# Designing a nanobody against the 12kD storage protein of Colocasia esculenta

The target is the 12kD storage protein from Colocasia esculenta: NIPFTNNLLFSGQVLYGDGRLTAKNHQLVMQGDCNLVLYGGKYGWQSNTHGNGEHCFLRLNHKGELIIKDDDFKTIWSSSSSSKQGDYVLILRDDGFAVIYGPAIWETSPQ

The starting nanobody (VHH), numbered sequentially along its chain: QVQLQESGGGLVQPGGSLRLSCAASGTTISDNLMGWYRQAPGKERELVASIFSEGRIKYAESVEGRFTISRDNVKNTLYLQMNSLKPEDTAMYYCRDDDYESWGQGTQVTVSS

Structure prediction before any mutation:
Amino acid sequence: NIPFTNNLLFSGQVLYGDGRLTAKNHQLVMQGDCNLVLYGGKYGWQSNTHGNGEHCFLRLNHKGELIIKDDDFKTIWSSSSSSKQGDYVLILRDDGFAVIYGPAIWETSPQ
Amino acid sequence: QVQLQESGGGLVQPGGSLRLSCAASGTTISDNLMGWYRQAPGKERELVASIFSEGRIKYAESVEGRFTISRDNVKNTLYLQMNSLKPEDTAMYYCRDDDYESWGQGTQVTVSS
């Protein structure tokens, strides 16, 4: 079964082995071999981390950095995009780019 | 700014127990990937236990079955219950908020007979 919203990863969320974002014919896959791979693009993209860790996961943190860690929490790969504290979102866009947006600059006030 | 303050360390005999606390400010720990790490003299800092925002927990093999990570969302405090302590558990223990890449100053645990 395919979730009805599958192209977004918010700050604090995790993709585990073979978890993926999808948009049209593009997929960004946190593979079980610890490689993060963007499929369906003209040139492709990968983190090039095949075999570099066990039970790896992909997390977007609250400083706008996308990070692959293994199950000992060793950093395997980073987008190196760390910025100011806030809420971010990783979007796999229909044009095949995976892009981090943020931080959030406005929200409704609690009642 | 995120601040983490550990407490609860001390000297204990083998087989004893300690509970470590990590009081957090500037962050809501229930939203974050939180962990306890330790560093023994002459060794690299290593993961002991972690808890994800959705509640999944991971332990290092060396402590599984003896240590329990938990959190109190009202007090915004992370805990590590350490039972059946061994001399090999002697280390400085650190709290980490992985989302903000923040460390506490650490609390010393010493297990000796």
């Amino acid at each position: 079964n395919i979730p009805f919203t599958n192209n977004l990863l918010f700050s604090g969320q995790v993709l585990y082995g073979d978890g993926r974002l999808t948009a049209k014919n593009h997929q960004l896959v946190m593979q079980g071999d610890c490689n993060l791979v963007l499929y369906g693009g003209k040139y492709g993209w990968q983190s090039n981390t095949h075999g570099n860790g066990e039970h790896c996961f992909l997390r977007l943190n609250h400083k706008g950095e996308l990070i692959i860690k293994d199950d000992d929490f060793k950093t395997i790969w980073s987008s190196s995009s760390s910025s100011k504290q806030g809420d971010y979102v990783l979007i796999l866009r229909d044009d095949g780019f995976a892009v981090i947006y943020g931080p959030a600059i406005w929200e409704t006030s609690p009642q | 700014q995120v601040q983490l303050q550990e407490s609860g360390g001390g000297l204990v005999q083998p087989g004893g127990s300690l509970r470590l606390s990590c009081a957090a400010s500037g962050t809501t720990i229930s939203d974050n990937l939180m962990g306890w790490y330790r560093q023994a003299p002459g060794k690299e800092r290593e993961l002991v236990a972690s808890i994800f925002s959705e509640g999944r927990i991971k332990y290092a093999e060396s402590v599984e079955g003896r240590f329990t990570i938990s959190r109190d969302n009202v007090k915004n405090t992370l805990y590590l219950q350490m039972n059946s302590l061994k001399p090999e558990d002697t280390a400085m223990y650190y709290c980490r908020d992985d989302d903000y890449e923040s460390w506490g100053q650490g609390t010393q645990v010493t297990v000796s007979s």

All structures, and all judgements of whether a mutation strengthens, weakens or maintains binding, are computed rather than measured.

Step 1. Q: What happens when the binder's CDR3 takes D to E at position 99? A: Predicted affinity decreases, so the starting sequence remains the working design. Binder D99 forms a salt bridge with target R59, rests against N61 and H62, and hydrogen bonds to H62. The variant cannot be placed reliably on the target. Glutamate keeps the charge, so its extra length may fit poorly in this version of the binder.

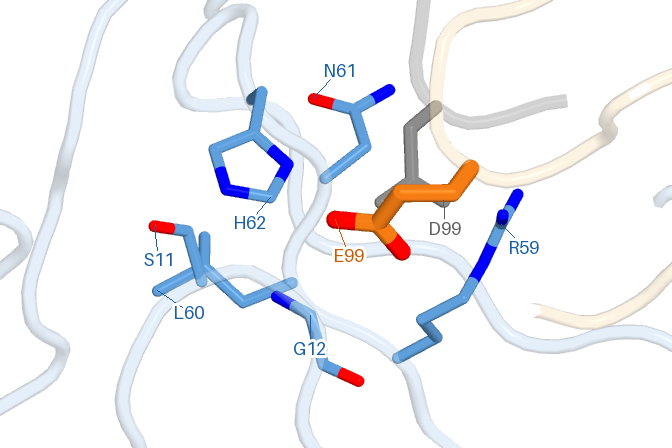
D to E at position 99 near target R59, N61 and H62, with the old side chain gray, the new one orange and target residues blue. Dashes in these pictures mark polar contacts in a single prediction; only those that persist from model to model count as bonds in the text.

Step 2. Q: What does E to W at position 54, in CDR2, do? A: It comes out ahead in the prediction and joins the working design. Binder E54 offers a hydrogen bond to target Y16, whereas W54 lies against V14, Y16 and F57. A broad ring probably suits this largely nonpolar patch better than a carboxylate. Nearby, binder F52 trades target V14 for D71, binder R56 stops packing against target Y16 and pairs with D71, and binder K58 gains a salt bridge with target D72.

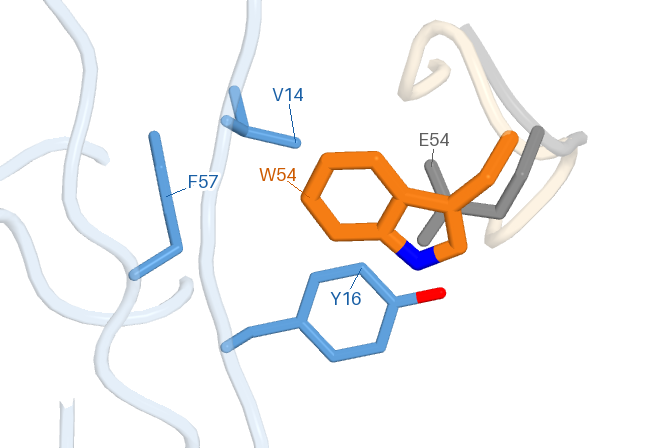
E to W at position 54 beside target V14, Y16 and F57, with the old binder laid onto the new pose.

Step 3. Q: How does D to W at position 98, in CDR3, fare? A: The mutation is computed to be unfavorable and is dropped. Binder D98 touches target K69 and F73 and forms a salt bridge with K69. No dependable pose emerges for the variant, but losing the charge pair and adding a bulky ring are both plausible costs.

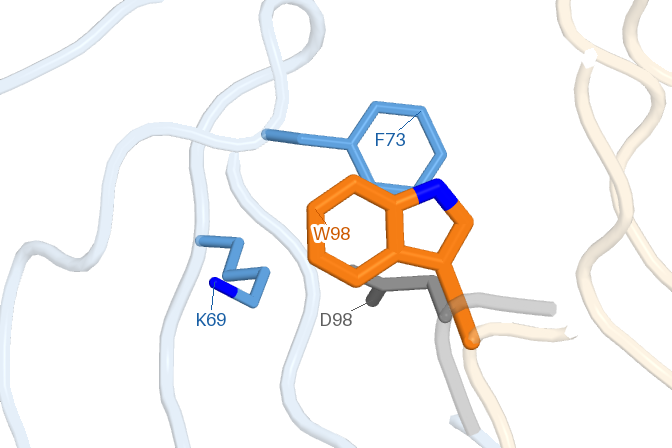
D to W at position 98, with target K69 and F73.

Step 4. Q: What follows from K to E at position 58, in CDR2? A: Predicted affinity decreases sharply, and K58 stays. This binder lysine forms salt bridges with target D71 and D72. The variant's placement is uncertain, but reversing the charge would be expected to turn attraction to this acidic loop into repulsion.

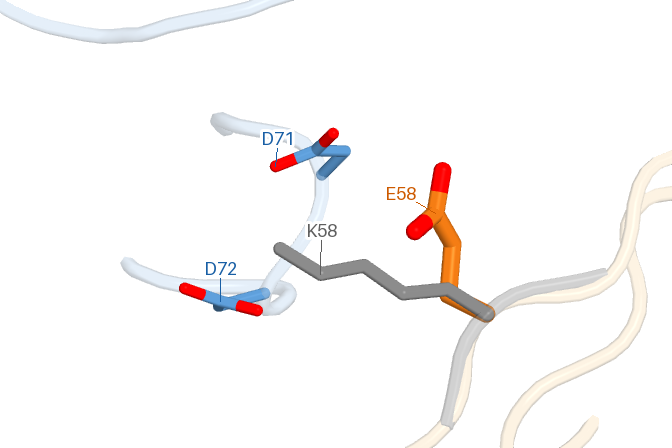
K to E at position 58 near target D71 and D72, with the variant laid onto the earlier design's pose.

Step 5. Q: What if D to S at position 31, L to I at position 33, S to Y at position 50 and D to F at position 98 come together? A: The variant is a poorer predicted binder and is set aside. In CDR1, binder D31 only grazes target G12 and R59, while binder L33 sits against target F57, R59 and F73. Binder S50, in CDR2, and D98 also touch target F73. Crowding around F73 or losing the salt bridge to target K69 could matter, but there is no trustworthy pose and no mutation can be singled out.

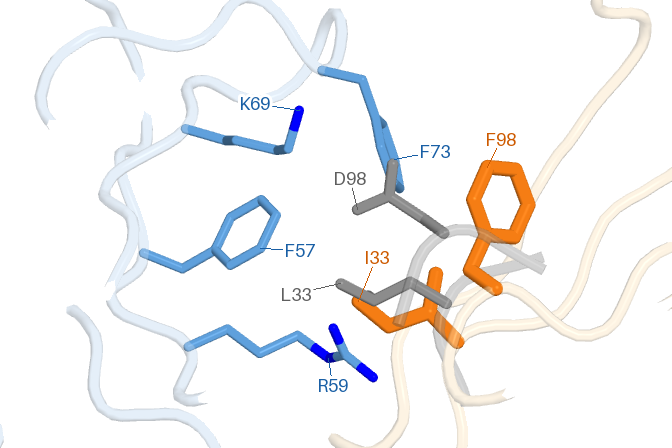
L to I at position 33 and D to F at position 98, with target F57, R59, K69 and F73.

Step 6. Q: How does K to N at position 58 compare with the working design? A: It comes out behind in the prediction and is not kept. The model leaves its position on the target unresolved, but neutral asparagine cannot replace the salt bridges to target D71 and D72. The penalty is smaller than with glutamate, which fits a loss of attraction without added repulsion.

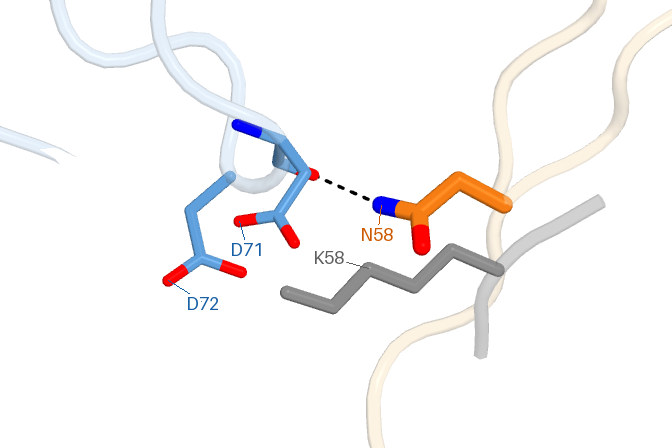
K to N at position 58, with target D71 and D72.

Step 7. Q: What is the effect of L to Q at position 33, in CDR1? A: Predicted affinity increases greatly, and Q33 is carried forward. Glutamine keeps leucine's packing against target F57 and F73 but gives up R59. Binder Y100 loses contact with target Q85, and binder E101 no longer lies near the like charge of target E65. Less repulsion, or a more polar setting for target R59, may help, though the contacts do not explain so large a gain.

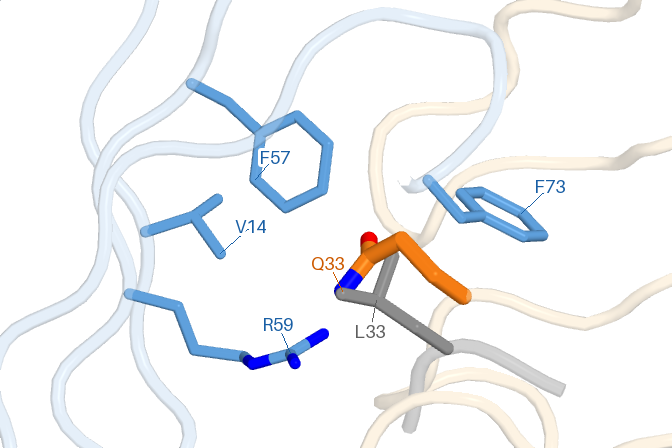
L to Q at position 33, with target V14, F57, R59 and F73.

Step 8. Q: What does D to L at position 31 bring? A: It is computed to be unfavorable, so the working design is unchanged. Either side chain merely brushes target G12. However, the salt bridge that binder D98 now makes with target R59 disappears in the variant, suggesting an indirect cost.

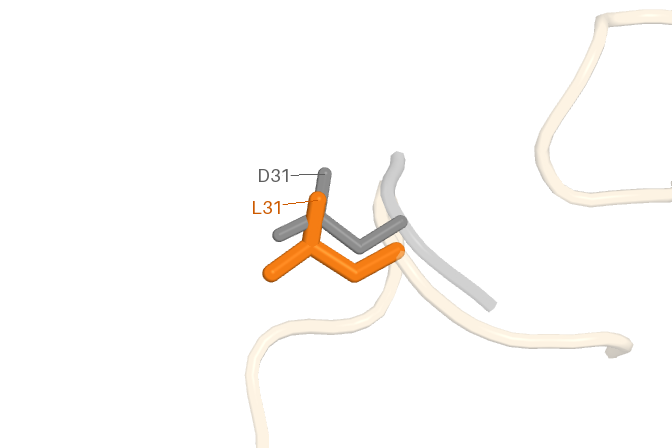
D to L at position 31, with no target residue close enough to be drawn.

Step 9. Q: What comes of combining G to L at position 35, S to A at position 53, R to K at position 56 and D to N at position 98? A: The combination falls far behind in the prediction and is discarded. Binder G35 and S53 make only marginal contact, with target F73 and V14 respectively. Binder R56 hydrogen bonds to target H55 and pairs with D71, while binder D98 bridges target R59 and K69. Neutralizing D98 is one plausible cause, but the variant has no reliable pose and the effects cannot be separated.

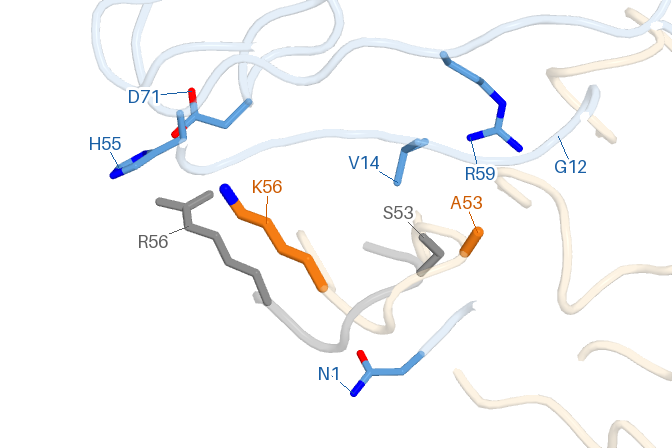
R to K at position 56 and S to A at position 53, with target residues including V14, H55 and D71.

Step 10. Q: What about G to S at position 35, F to L at position 52, D to G at position 99 and Y to K at position 100? A: This is a much poorer predicted binder, and none of the mutations is kept. Binder G35 scarcely reaches the target, but binder F52 nestles against target F57, D71 and F73. Binder D99 pairs with target R59, and binder Y100 packs against and hydrogen bonds to target H62. The variant cannot be positioned with confidence; removing two rings and a charge may weaken several parts of the interface at once.

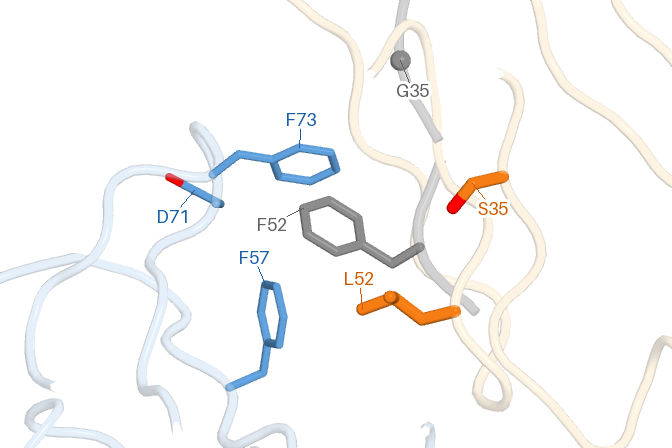
F to L at position 52 and G to S at position 35, with target F57, D71 and F73.

Step 11. Q: How does the binder respond to G to A at position 35, K to N at position 58, D to P at position 98 and D to N at position 99? A: Predicted affinity decreases steeply, and the working design stands. Besides altering the peripheral G35, the set removes the binder charges that pair with target D71, D72, R59 and K69. Proline may also distort CDR3, though no credible pose is available to show it. Only the mutation at position 58 has been tried alone, with a smaller predicted loss.

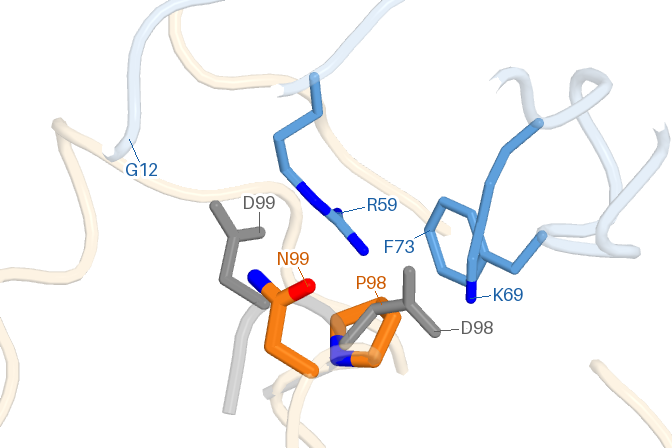
D to P at position 98 and D to N at position 99 near target R59, K69 and F73, with the variant laid onto the earlier design's pose.

Step 12. Q: What results from D to L at position 31, N to D at position 32, R to M at position 96 and D to E at position 99? A: The set is computed to be favorable and becomes part of the working design. Binder N32 and R96 have no lasting target contact, whereas D32 forms a salt bridge with target R59 and M96 leans on target F73. Binder E99 loses the salt bridge to target R59 but packs against G12, R59 and H62 and hydrogen bonds to H62. Binder L31 has no steady partner. Elsewhere, binder D98 reaches target F57, binder E101 pairs with target K69, and binder W54 leaves target V14. The mutations at positions 31 and 99 each come out behind alone in earlier predictions, so the gain may come from D32, M96 or the way the four act together.

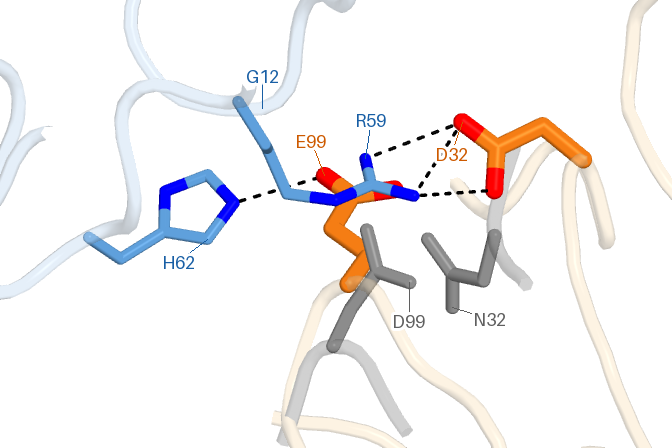
D to E at position 99 and N to D at position 32, with target G12, R59 and H62.

Step 13. Q: What happens with R to W at position 56, in CDR2? A: Predicted affinity is about the same, and R56 is retained. Arginine lies against target H55 and D71, forming a salt bridge with D71. Tryptophan still meets H55 and gives D71 a hydrogen bond instead, which appears to be a roughly even exchange.

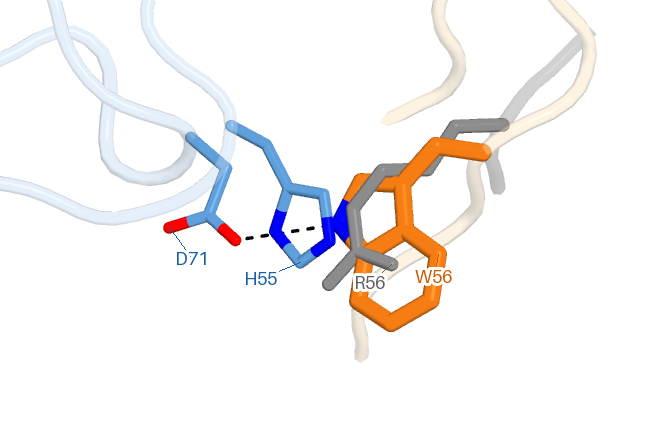
R to W at position 56, with target H55 and D71.

Step 14. Q: How do F to I at position 52, D to L at position 98, E to D at position 99 and Y to F at position 100 fare together? A: They come out far behind in the prediction and are dropped. With no convincing pose for the variant, the explanation rests on the old contacts. Binder I52 lacks the ring that meets target F57 and F73, and binder L98 cannot form salt bridges with target R59 and K69. The mutations at positions 99 and 100 put hydrogen bonds to target H62 at risk. Any of these could contribute.

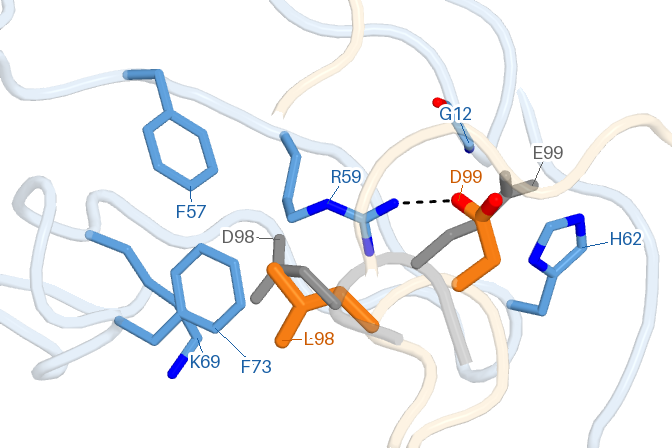
D to L at position 98 and E to D at position 99, with target residues including R59, H62 and K69.

Step 15. Q: What does Y to L at position 100, in CDR3, do? A: It is computed to be strongly unfavorable, so Y100 stays. Tyrosine both packs against and hydrogen bonds to target H62, while leucine finds no stable contact. Binder D32 also loses its salt bridge to target R59, binder Q33 leaves target F73, and binder E99 leaves target G12. New contacts from binder D98 to target K69, and from binder E99 to target N61 and R59, the last a salt bridge, apparently do not compensate. The tyrosine may help hold the wider interface in register.

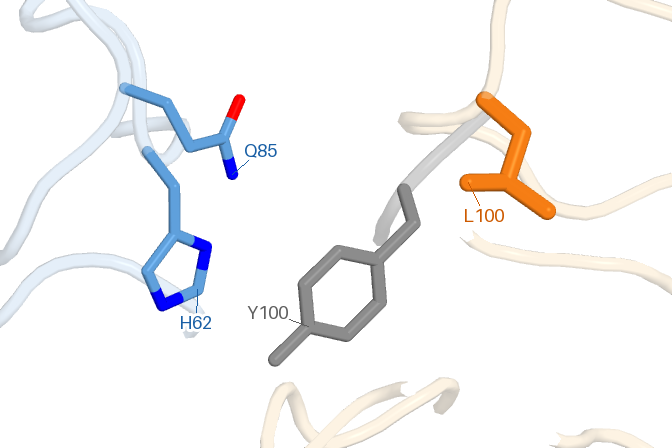
Y to L at position 100, with target H62 and Q85.

Step 16. Q: What is the effect of Q to K at position 33? A: The variant is a far poorer predicted binder, and Q33 remains. Lysine keeps the packing against target F57 and F73 and adds a hydrogen bond to the backbone of target D70, while binder E99 stops packing against target H62. These shifts hardly explain the size of the loss. One possibility is that a positive charge is costly near target R59.

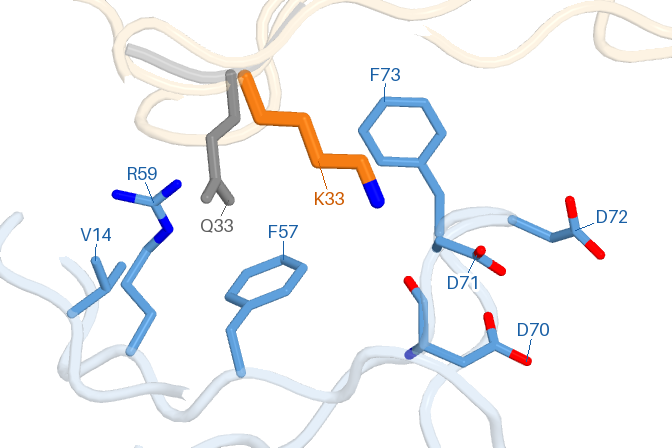
Q to K at position 33, with target residues including F57, R59, D70 and F73.

Step 17. Q: How does F to R at position 52, in CDR2, fare? A: Predicted affinity decreases, and F52 is kept. Arginine still touches target D71 and F73, and it adds a salt bridge with D71 and hydrogen bonds to the backbone of D70 and D71. It loses contact with target F57, however. Aromatic packing seems to be worth more here than these polar bonds, perhaps because burying arginine means stripping away its water.

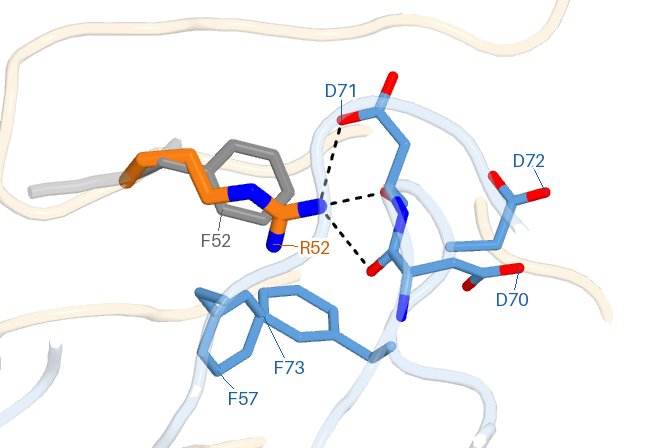
F to R at position 52, with target residues including F57, D70, D71 and F73.

The best design overall is the working design from step 12: QVQLQESGGGLVQPGGSLRLSCAASGTTISLDQMGWYRQAPGKERELVASIFSWGRIKYAESVEGRFTISRDNVKNTLYLQMNSLKPEDTAMYYCMDDEYESWGQGTQVTVSS

It carries D to L at position 31, N to D at position 32, L to Q at position 33, E to W at position 54, R to M at position 96 and D to E at position 99. It is a far better predicted binder than the starting nanobody, and its interface is modelled with confidence.

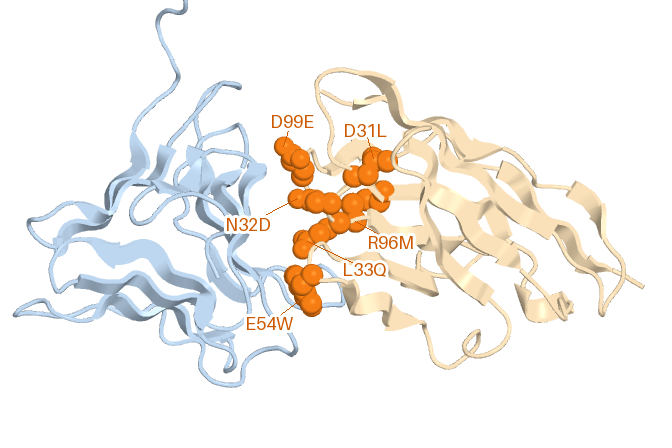
The whole final complex, with the target pale blue, the binder pale orange and side chains that differ from the start as orange spheres.

The predictions favor a binder that covers the target's aromatic patch and matches the charges around it. Over target Y16, F57 and F73, they favor rings at binder positions 52 and 54 and a neutral, polar glutamine at position 33, with binder L47, S50 and M96 also enclosing target F73. Opposite target D71 and D72, they favor lysine at binder position 58, while position 56 accepts arginine or tryptophan. Around target R59 and K69, the favored design presents acidic D32, D98, E99 and E101, although single mutations support the need for an acid only at position 98. At target H62, the predictions favor binder Y100, which can both pack and hydrogen bond.

The changes to avoid, by these predictions, are neutralizing or reversing the binder's charge at position 58, putting lysine at position 33, replacing the aspartate at position 98, and giving up the aromatic ring at position 52 or 100.